Designing a minibinder against an acyl carrier protein

One serine stands out at this site: in acyl carrier proteins, the serine between an aspartate and a leucine carries the phosphopantetheine arm. Our target is the acyl carrier protein of Metakinetoplastina, and our binder has 70 residues. Every structure here, and every gain, loss or tie in binding, is computed rather than measured.

Target sequence: MLRVAPRAAVVLAASHRCYADHSESATRSGQYLLNKDDVLTRVLEVVKNFEKVDAAKVTPESHFINDLGLDSLDVVEVVMALEQEFILDIPDHDAEKIQSIQDAVEYIAQNPMSK

Starting binder: GLLAEVEELIEIFKDLPELREDLEEVKEMIEAGMPMGADAYRFARTMVKRGEAEPNADRLRRFILKLLNQ

Modelled complex:
């Protein structure tokens, strides 16, 4: 009896997707949220690649306007790029509150829809 | 003020229907005395998607910054 299917798409976390279809990673929100350190790494890369940003100034605590010299519209563009990276649709009232790398990481990491 | 600016922008961008429609919505909100709040963010998204290549993009950008910084 395969109680908890030890076949193991679940068993070692390091497991390759055996017969799980492509949507498996999109539906694992029921298991746990994205790892916050992975979110930070991906957010840092998106921001570092933004054309107006000096990548050397980007830290996990960087404020988009105060530390990176962006204006309010540049911040809108950065948040839109983050939506694309994590396949999110961030409501406007939440998006306007994202002003730093840390703000972005906290919002994305706690959001079960993030990919 | 903001009303006169948005009316000018509507004329400038009359040939871009999606942007013109959003500017007209912003105009209606200004006329109603409604606070922009998150709607300023929504309009800024539209501008980023549709308006950045135009000759008057700097004027539009400055107007959007006023909305965002209210």
């Amino acid at each position: 009896m395969l109680r908890v299917a030890p076949r193991a798409a679940v068993v070692l976390a390091a497991s390759h997707r055996c017969y799980a279809d492509h949507s498996e990673s999109a539906t694992r929100s029921g298991q746990y949220l994205l790892n916050k350190d992975d979110v930070l790494t991906r957010v840092l890369e998106v921001v570092k690649n933004f054309e107006k940003v000096d990548a050397a100034k980007v830290t996990p605590e960087s404020h988009f306007i105060n530390d990176l010299g962006l204006d309010s519209l540049d911040v809108v563009e950065v948040v839109m790029a983050l939506e694309q990276e994590f396949i999110l649709d961030i409501p406007d009232h939440d998006a306007e509150k994202i002003q730093s790398i840390q703000d972005a990481v906290e919002y994305i990491a706690q959001n079960p829809m993030s990919k | 003020g903001l009303l006169a600016e948005v009316e000018e922008l509507i004329e400038i961008f009359k040939d871009l229907p999606e942007l013109r429609e959003d500017l007209e919505e912003v105009k209606e909100m200004i006329e109603a005395g409604m606070p922009m709040g998150a709607d300023a963010y929504r309009f800024a998204r539209t501008m980023v998607k549709r308006g950045e290549a135009e000759p008057n993009a700097d004027r539009l950008r400055r107007f959007i910054l006023k909305l965002l910084n209210q």

That serine is the target's S72. Near it lie the target's greasy L73, V76 and M80 and several acidic residues, faced by binder helices 3 and 4. Each step makes substitutions in the working design, the best binder so far, and is judged against it.

1. Can we order K49F with N69Q without worrying about losing binding? No, predicted binding drops. In the working design, K49 on helix 3 rests against target M80, and N69 on helix 4 hydrogen-bonds to target S72. Phenylalanine adds bulk and removes a charge, while glutamine may overreach the serine. The variant has no reliable pose, so both explanations remain guesses.

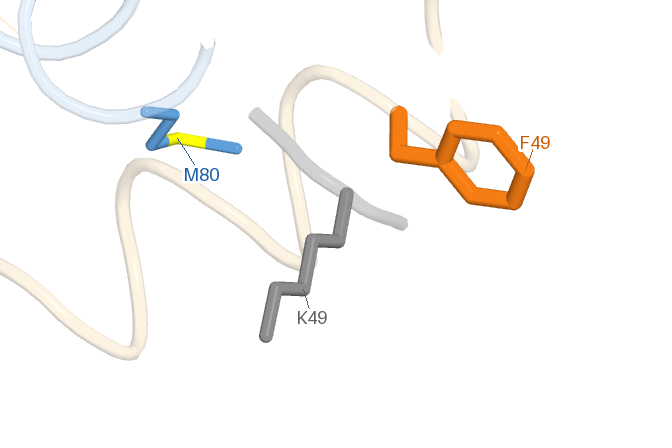
K49F beside target M80, with the old side chain gray, the new one orange and target residues blue. Here and below, any dashes link polar atoms that lie close in one sampled model; the description keeps to bonds found in a majority of the models.

2. Which way does A38Y move binding? Downward: predicted binding deteriorates. The alanine on helix 3 only grazes target D92 and E96, whereas the tyrosine lies against target H93. The contacts don't explain the loss, and we keep alanine.

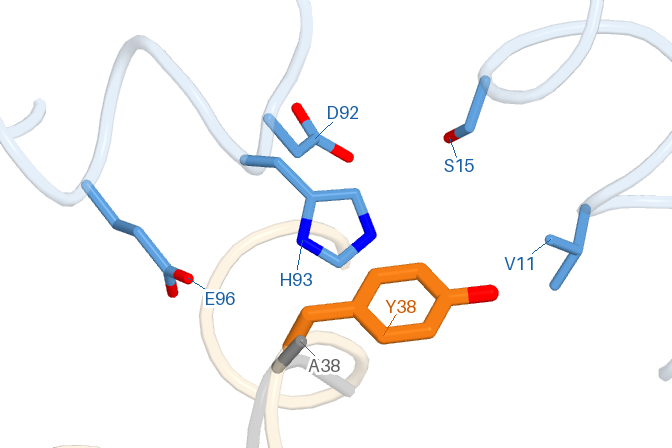
A38Y near target D92, H93 and E96, with the old binder laid onto the new pose.

3. Do Y41E, R42S and L65F sacrifice binding strength? Yes, a great deal in the prediction. On helix 3, Y41 normally covers target V76, D92, A95 and E96, and R42 brushes D92. On helix 4, L65 sits against target D71, S72 and L73. No dependable pose emerges. Trading a ring for a negative charge beside two acids is a plausible cause, though not an isolated one.

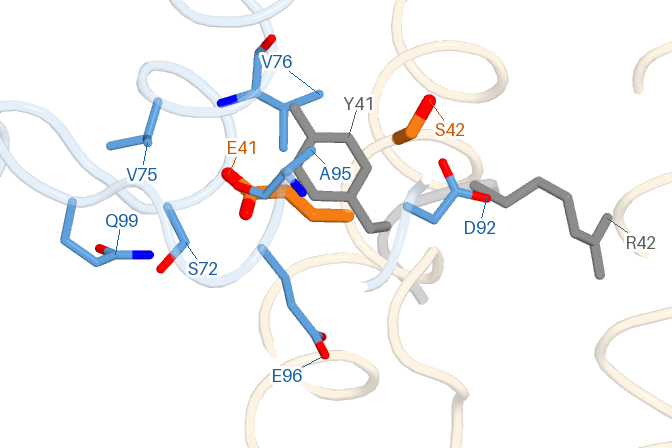
Y41E and R42S laid onto the earlier pose, near target V76, D92, A95 and E96.

4. Is A44K with L65N safe to order? No, binding is expected to fall sharply. Little A44 on helix 3 touches target V76, so a long, charged lysine may find no room. L65N turns the contact with target D71, S72 and L73 polar. With no trustworthy pose, this step alone cannot separate the two.

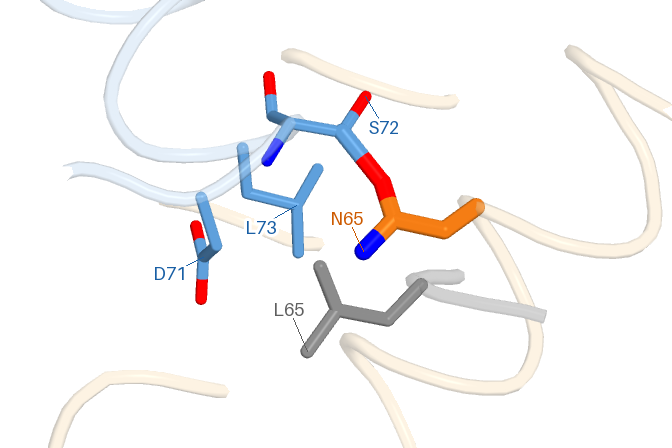
L65N beside target D71, S72 and L73.

5. In which direction do A44L, K49R and L68Y take binding? Steeply downward, by prediction. All three enlarge side chains that already meet the target: A44 at V76, K49 at M80, and helix 4's L68 at S72, L73 and V76. Crowding may be why the variant finds no settled pose.

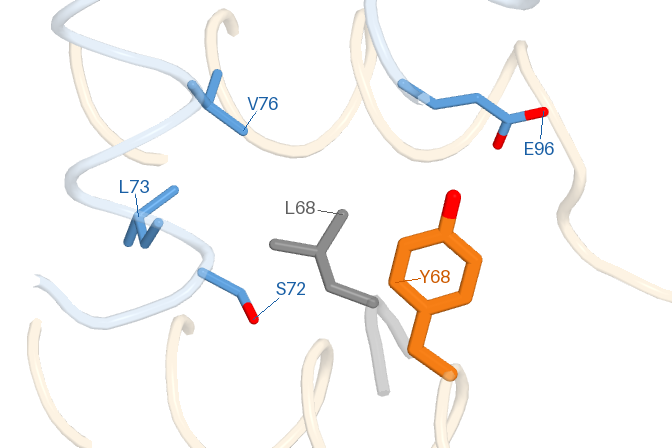
L68Y laid onto the earlier pose, near target S72, L73 and V76.

6. Do A38R, Y41L and L65E cost binding strength? Yes, the computed loss is large, and the pose is uncertain. Arginine might suit the target acids near position 38. But leucine lacks the broad ring that covers target V76 and A95, and glutamate at 65 could repel target D71.

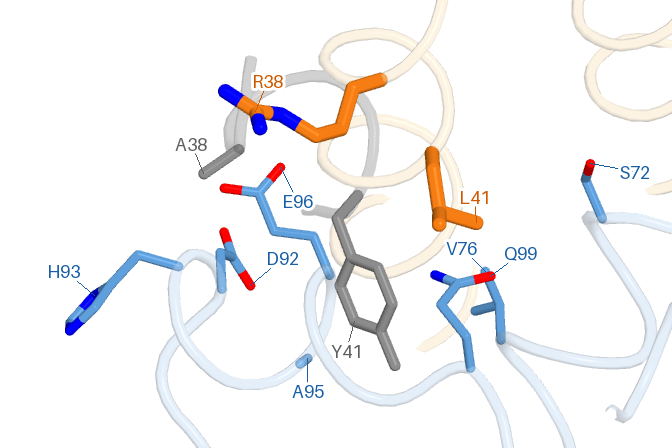
Y41L and A38R near target V76, D92, H93, A95 and E96.

7. Can we order K49R, R61N and L68H with an easy mind? No, binding likely drops a long way. R61 on helix 4 forms salt bridges with target D71 and D74 and leans on L73, despite the like charge of target K52 nearby. Asparagine cannot supply those bridges, histidine makes a greasy contact more polar, and K49R alters the side chain at target M80. No clear pose shows which matters most.

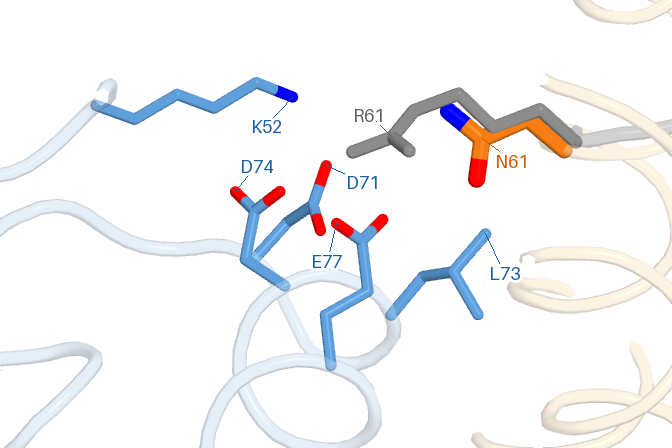
R61N laid onto the earlier pose, near target K52, D71, L73 and D74.

8. Where does binding go with M36Y, A38R and Y41L? Far downward, in the model, with no credible pose. M36 is a loop residue without lasting target contact. A38R and Y41L also appear in step 6, and here L65 is intact, so suspicion falls on that pair, perhaps on the lost ring.

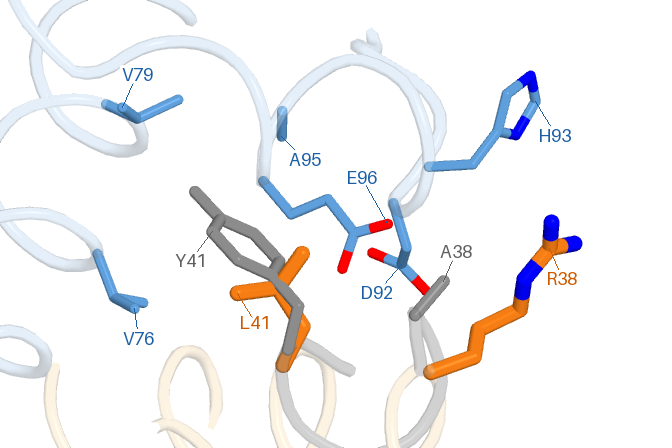
Y41L and A38R laid onto the earlier pose, near target V76, V79, D92 and E96.

9. Does Y41W sacrifice binding strength? No, predicted strength improves. Tryptophan keeps tyrosine's contacts with target V76, D92, A95 and E96 and also reaches V75 and V79. Its larger ring probably covers more of this greasy patch. W41 enters the working design.

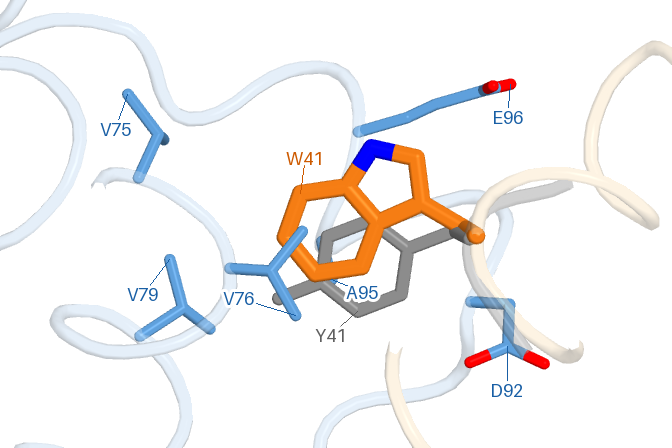
Y41W among target V75, V76, V79, D92, A95 and E96.

10. Can we order L65N alone without fear for binding? Yes, binding should hold about steady. Where leucine simply packs, asparagine hydrogen-bonds to target D71 and the backbone of S72 and L73. Meanwhile binder I64 gains contact with target L73 and binder L68 loses it. This near tie makes A44K the likelier culprit in step 4, although position 41 differs there. The working design keeps leucine.

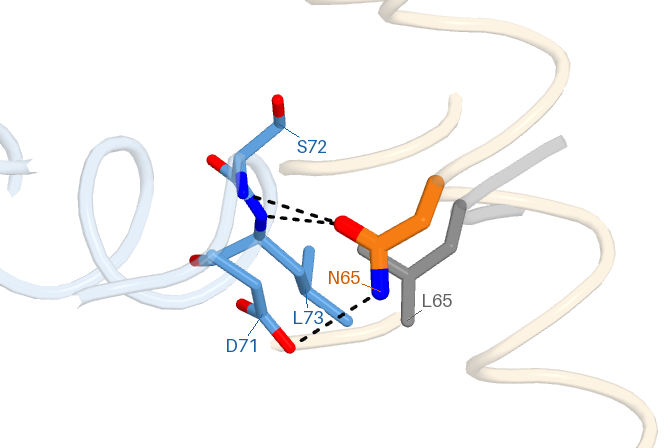
L65N next to target D71, S72 and L73.

11. Which way do W41F and A44G send binding? Upward: modelled binding improves. Phenylalanine holds target V76, V79, A95 and E96 but gives up V75 and D92. Glycine only skims target L73 and V76, and binder R61 loses a salt bridge to target E77. These losses don't explain a gain, though removing the methyl group may let the helices settle together. Both substitutions carry forward.

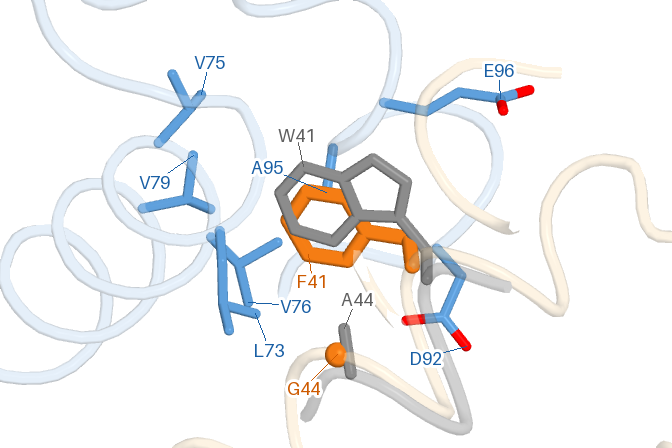
W41F and A44G near target L73, V76, V79, A95 and E96.

12. Is strength sacrificed with E18L and R42K? Yes, heavily, according to the prediction. Position 18 on helix 2 has no lasting target contact either way, and lysine at 42 brushes target D92 just as arginine does. The contacts offer no explanation; an effect on the binder's own fold is possible.

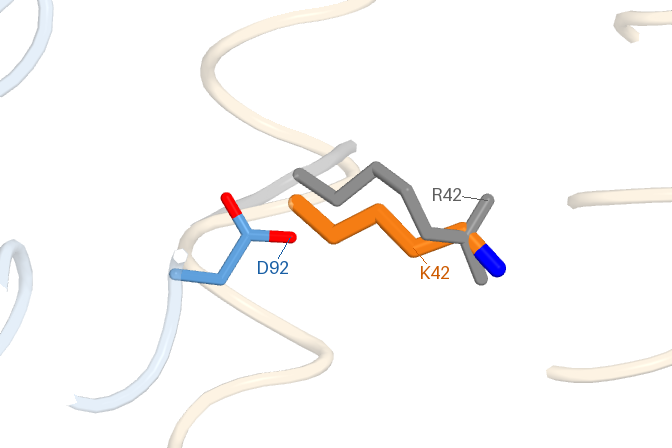
R42K near target D92.

13. Could we order G44A, R45F and K49E and expect to keep binding? No, predicted binding falls steeply, and no firm pose remains. R45 on helix 3 packs against target M80, forms salt bridges with E83 and D92, and hydrogen-bonds to the backbone of I90. Phenylalanine could replace only the packing. K49E adds negative charge facing an acidic target, while G44A restores an alanine tolerated earlier.

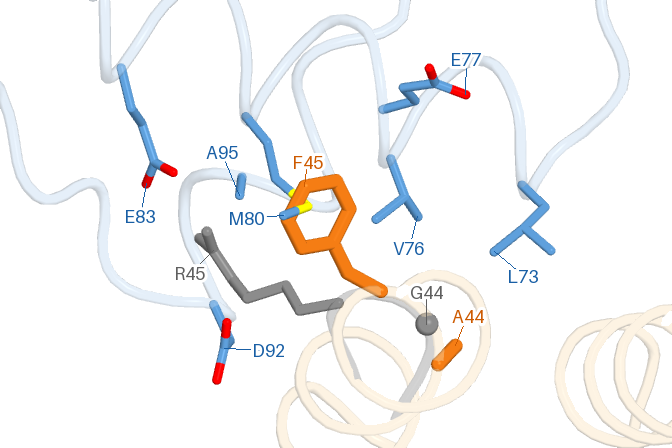
R45F and G44A laid onto the earlier pose, near target V76, M80, E83 and D92.

14. What direction does binding take with F41H, R61Y and L65E? Sharply downward, as computed. Histidine offers target V76 and V79 a smaller, more polar ring. Tyrosine cannot form R61's salt bridges to target D71 and D74, and glutamate brings its own negative charge beside D71. The pose is unresolved, and any of them could contribute.

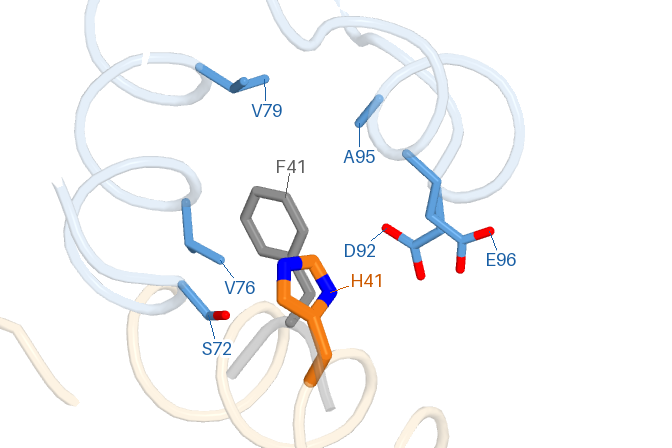
F41H near target V76, V79, D92, A95 and E96.

15. Do L16V, F41W and V48I give up binding strength? No, strength is predicted to improve. Tryptophan regains target V75 and D92, now with G44 nearby. Isoleucine on helix 3 meets the same target L73, E77 and M80 as valine, perhaps more snugly. Position 16, in a loop, makes no steady target contact. We keep all three without crediting any one.

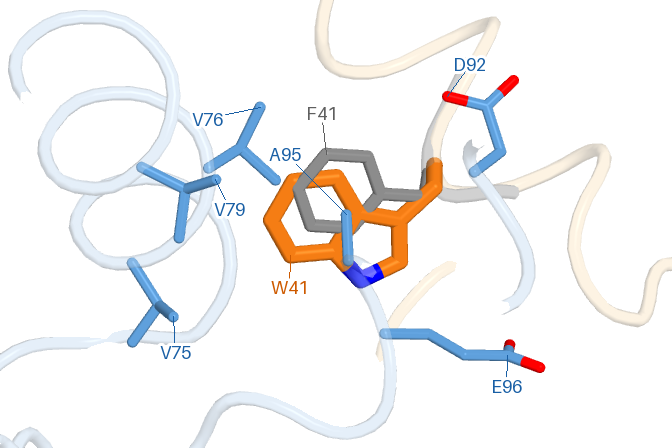
F41W among target V75, V76, V79, D92, A95 and E96.

16. Can we order V26S, M34T and L65N without worrying about binding? Yes, binding should improve. Asparagine again replaces leucine and hydrogen-bonds to target D71 and the backbone of S72 and L73, while binder A38 loses contact with target H93. Positions 26, on helix 2, and 34, in a loop, have no lasting target contact. Since L65N alone ties earlier, the gain may depend on its companions or the changed background. All three stay.

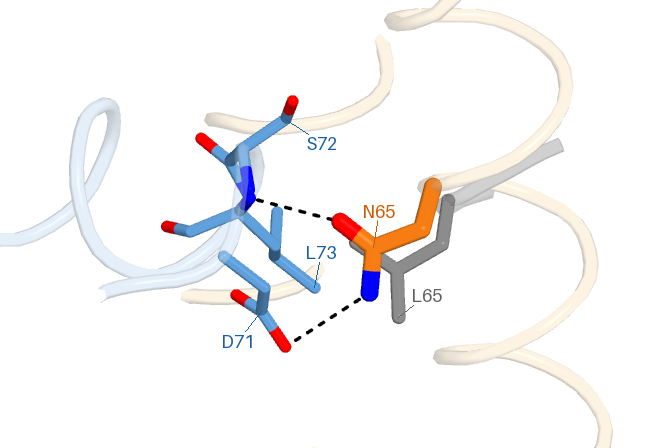
L65N with target D71, S72 and L73.

The design from step 16 is the best overall, predicted to bind far better than the start and with a confidently modelled interface. It carries L16V, V26S, M34T, Y41W, A44G, V48I and L65N.

Final binder: GLLAEVEELIEIFKDVPELREDLEESKEMIEAGTPMGADAWRFGRTMIKRGEAEPNADRLRRFINKLLNQ

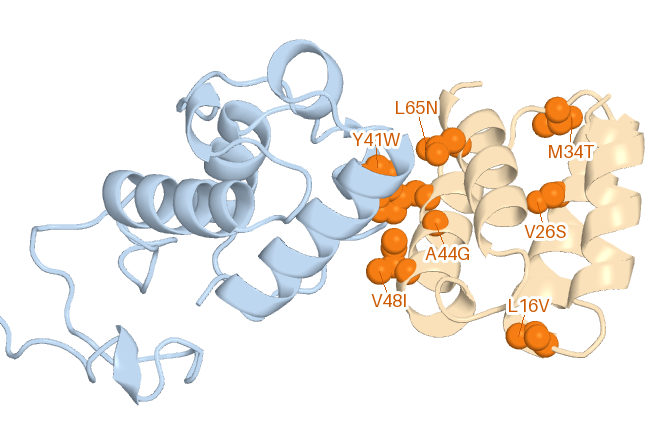
The final complex, with the target pale blue, the binder pale orange and side chains that differ from the start as orange spheres.

So what does this target want? The predictions favor a greasy center with positive charges at its edges. Binder position 41 calls for a large aromatic ring, tryptophan or phenylalanine, over target V76, V79 and A95. Position 44 does best small, and aliphatic side chains at 48 and 68 cover target L73. Every improved design keeps R45 for target E83 and D92, R61 for D71 and D74, K49 against M80, and N69 for S72. Position 65 accepts leucine or an asparagine that hydrogen-bonds to the target's backbone.

The predictions disfavor tyrosine at 38. More tentatively, since these substitutions come in groups, they argue against bulk at 44 or 68, small or polar side chains at 41, glutamate facing the target's acids, and removing R45 or R61.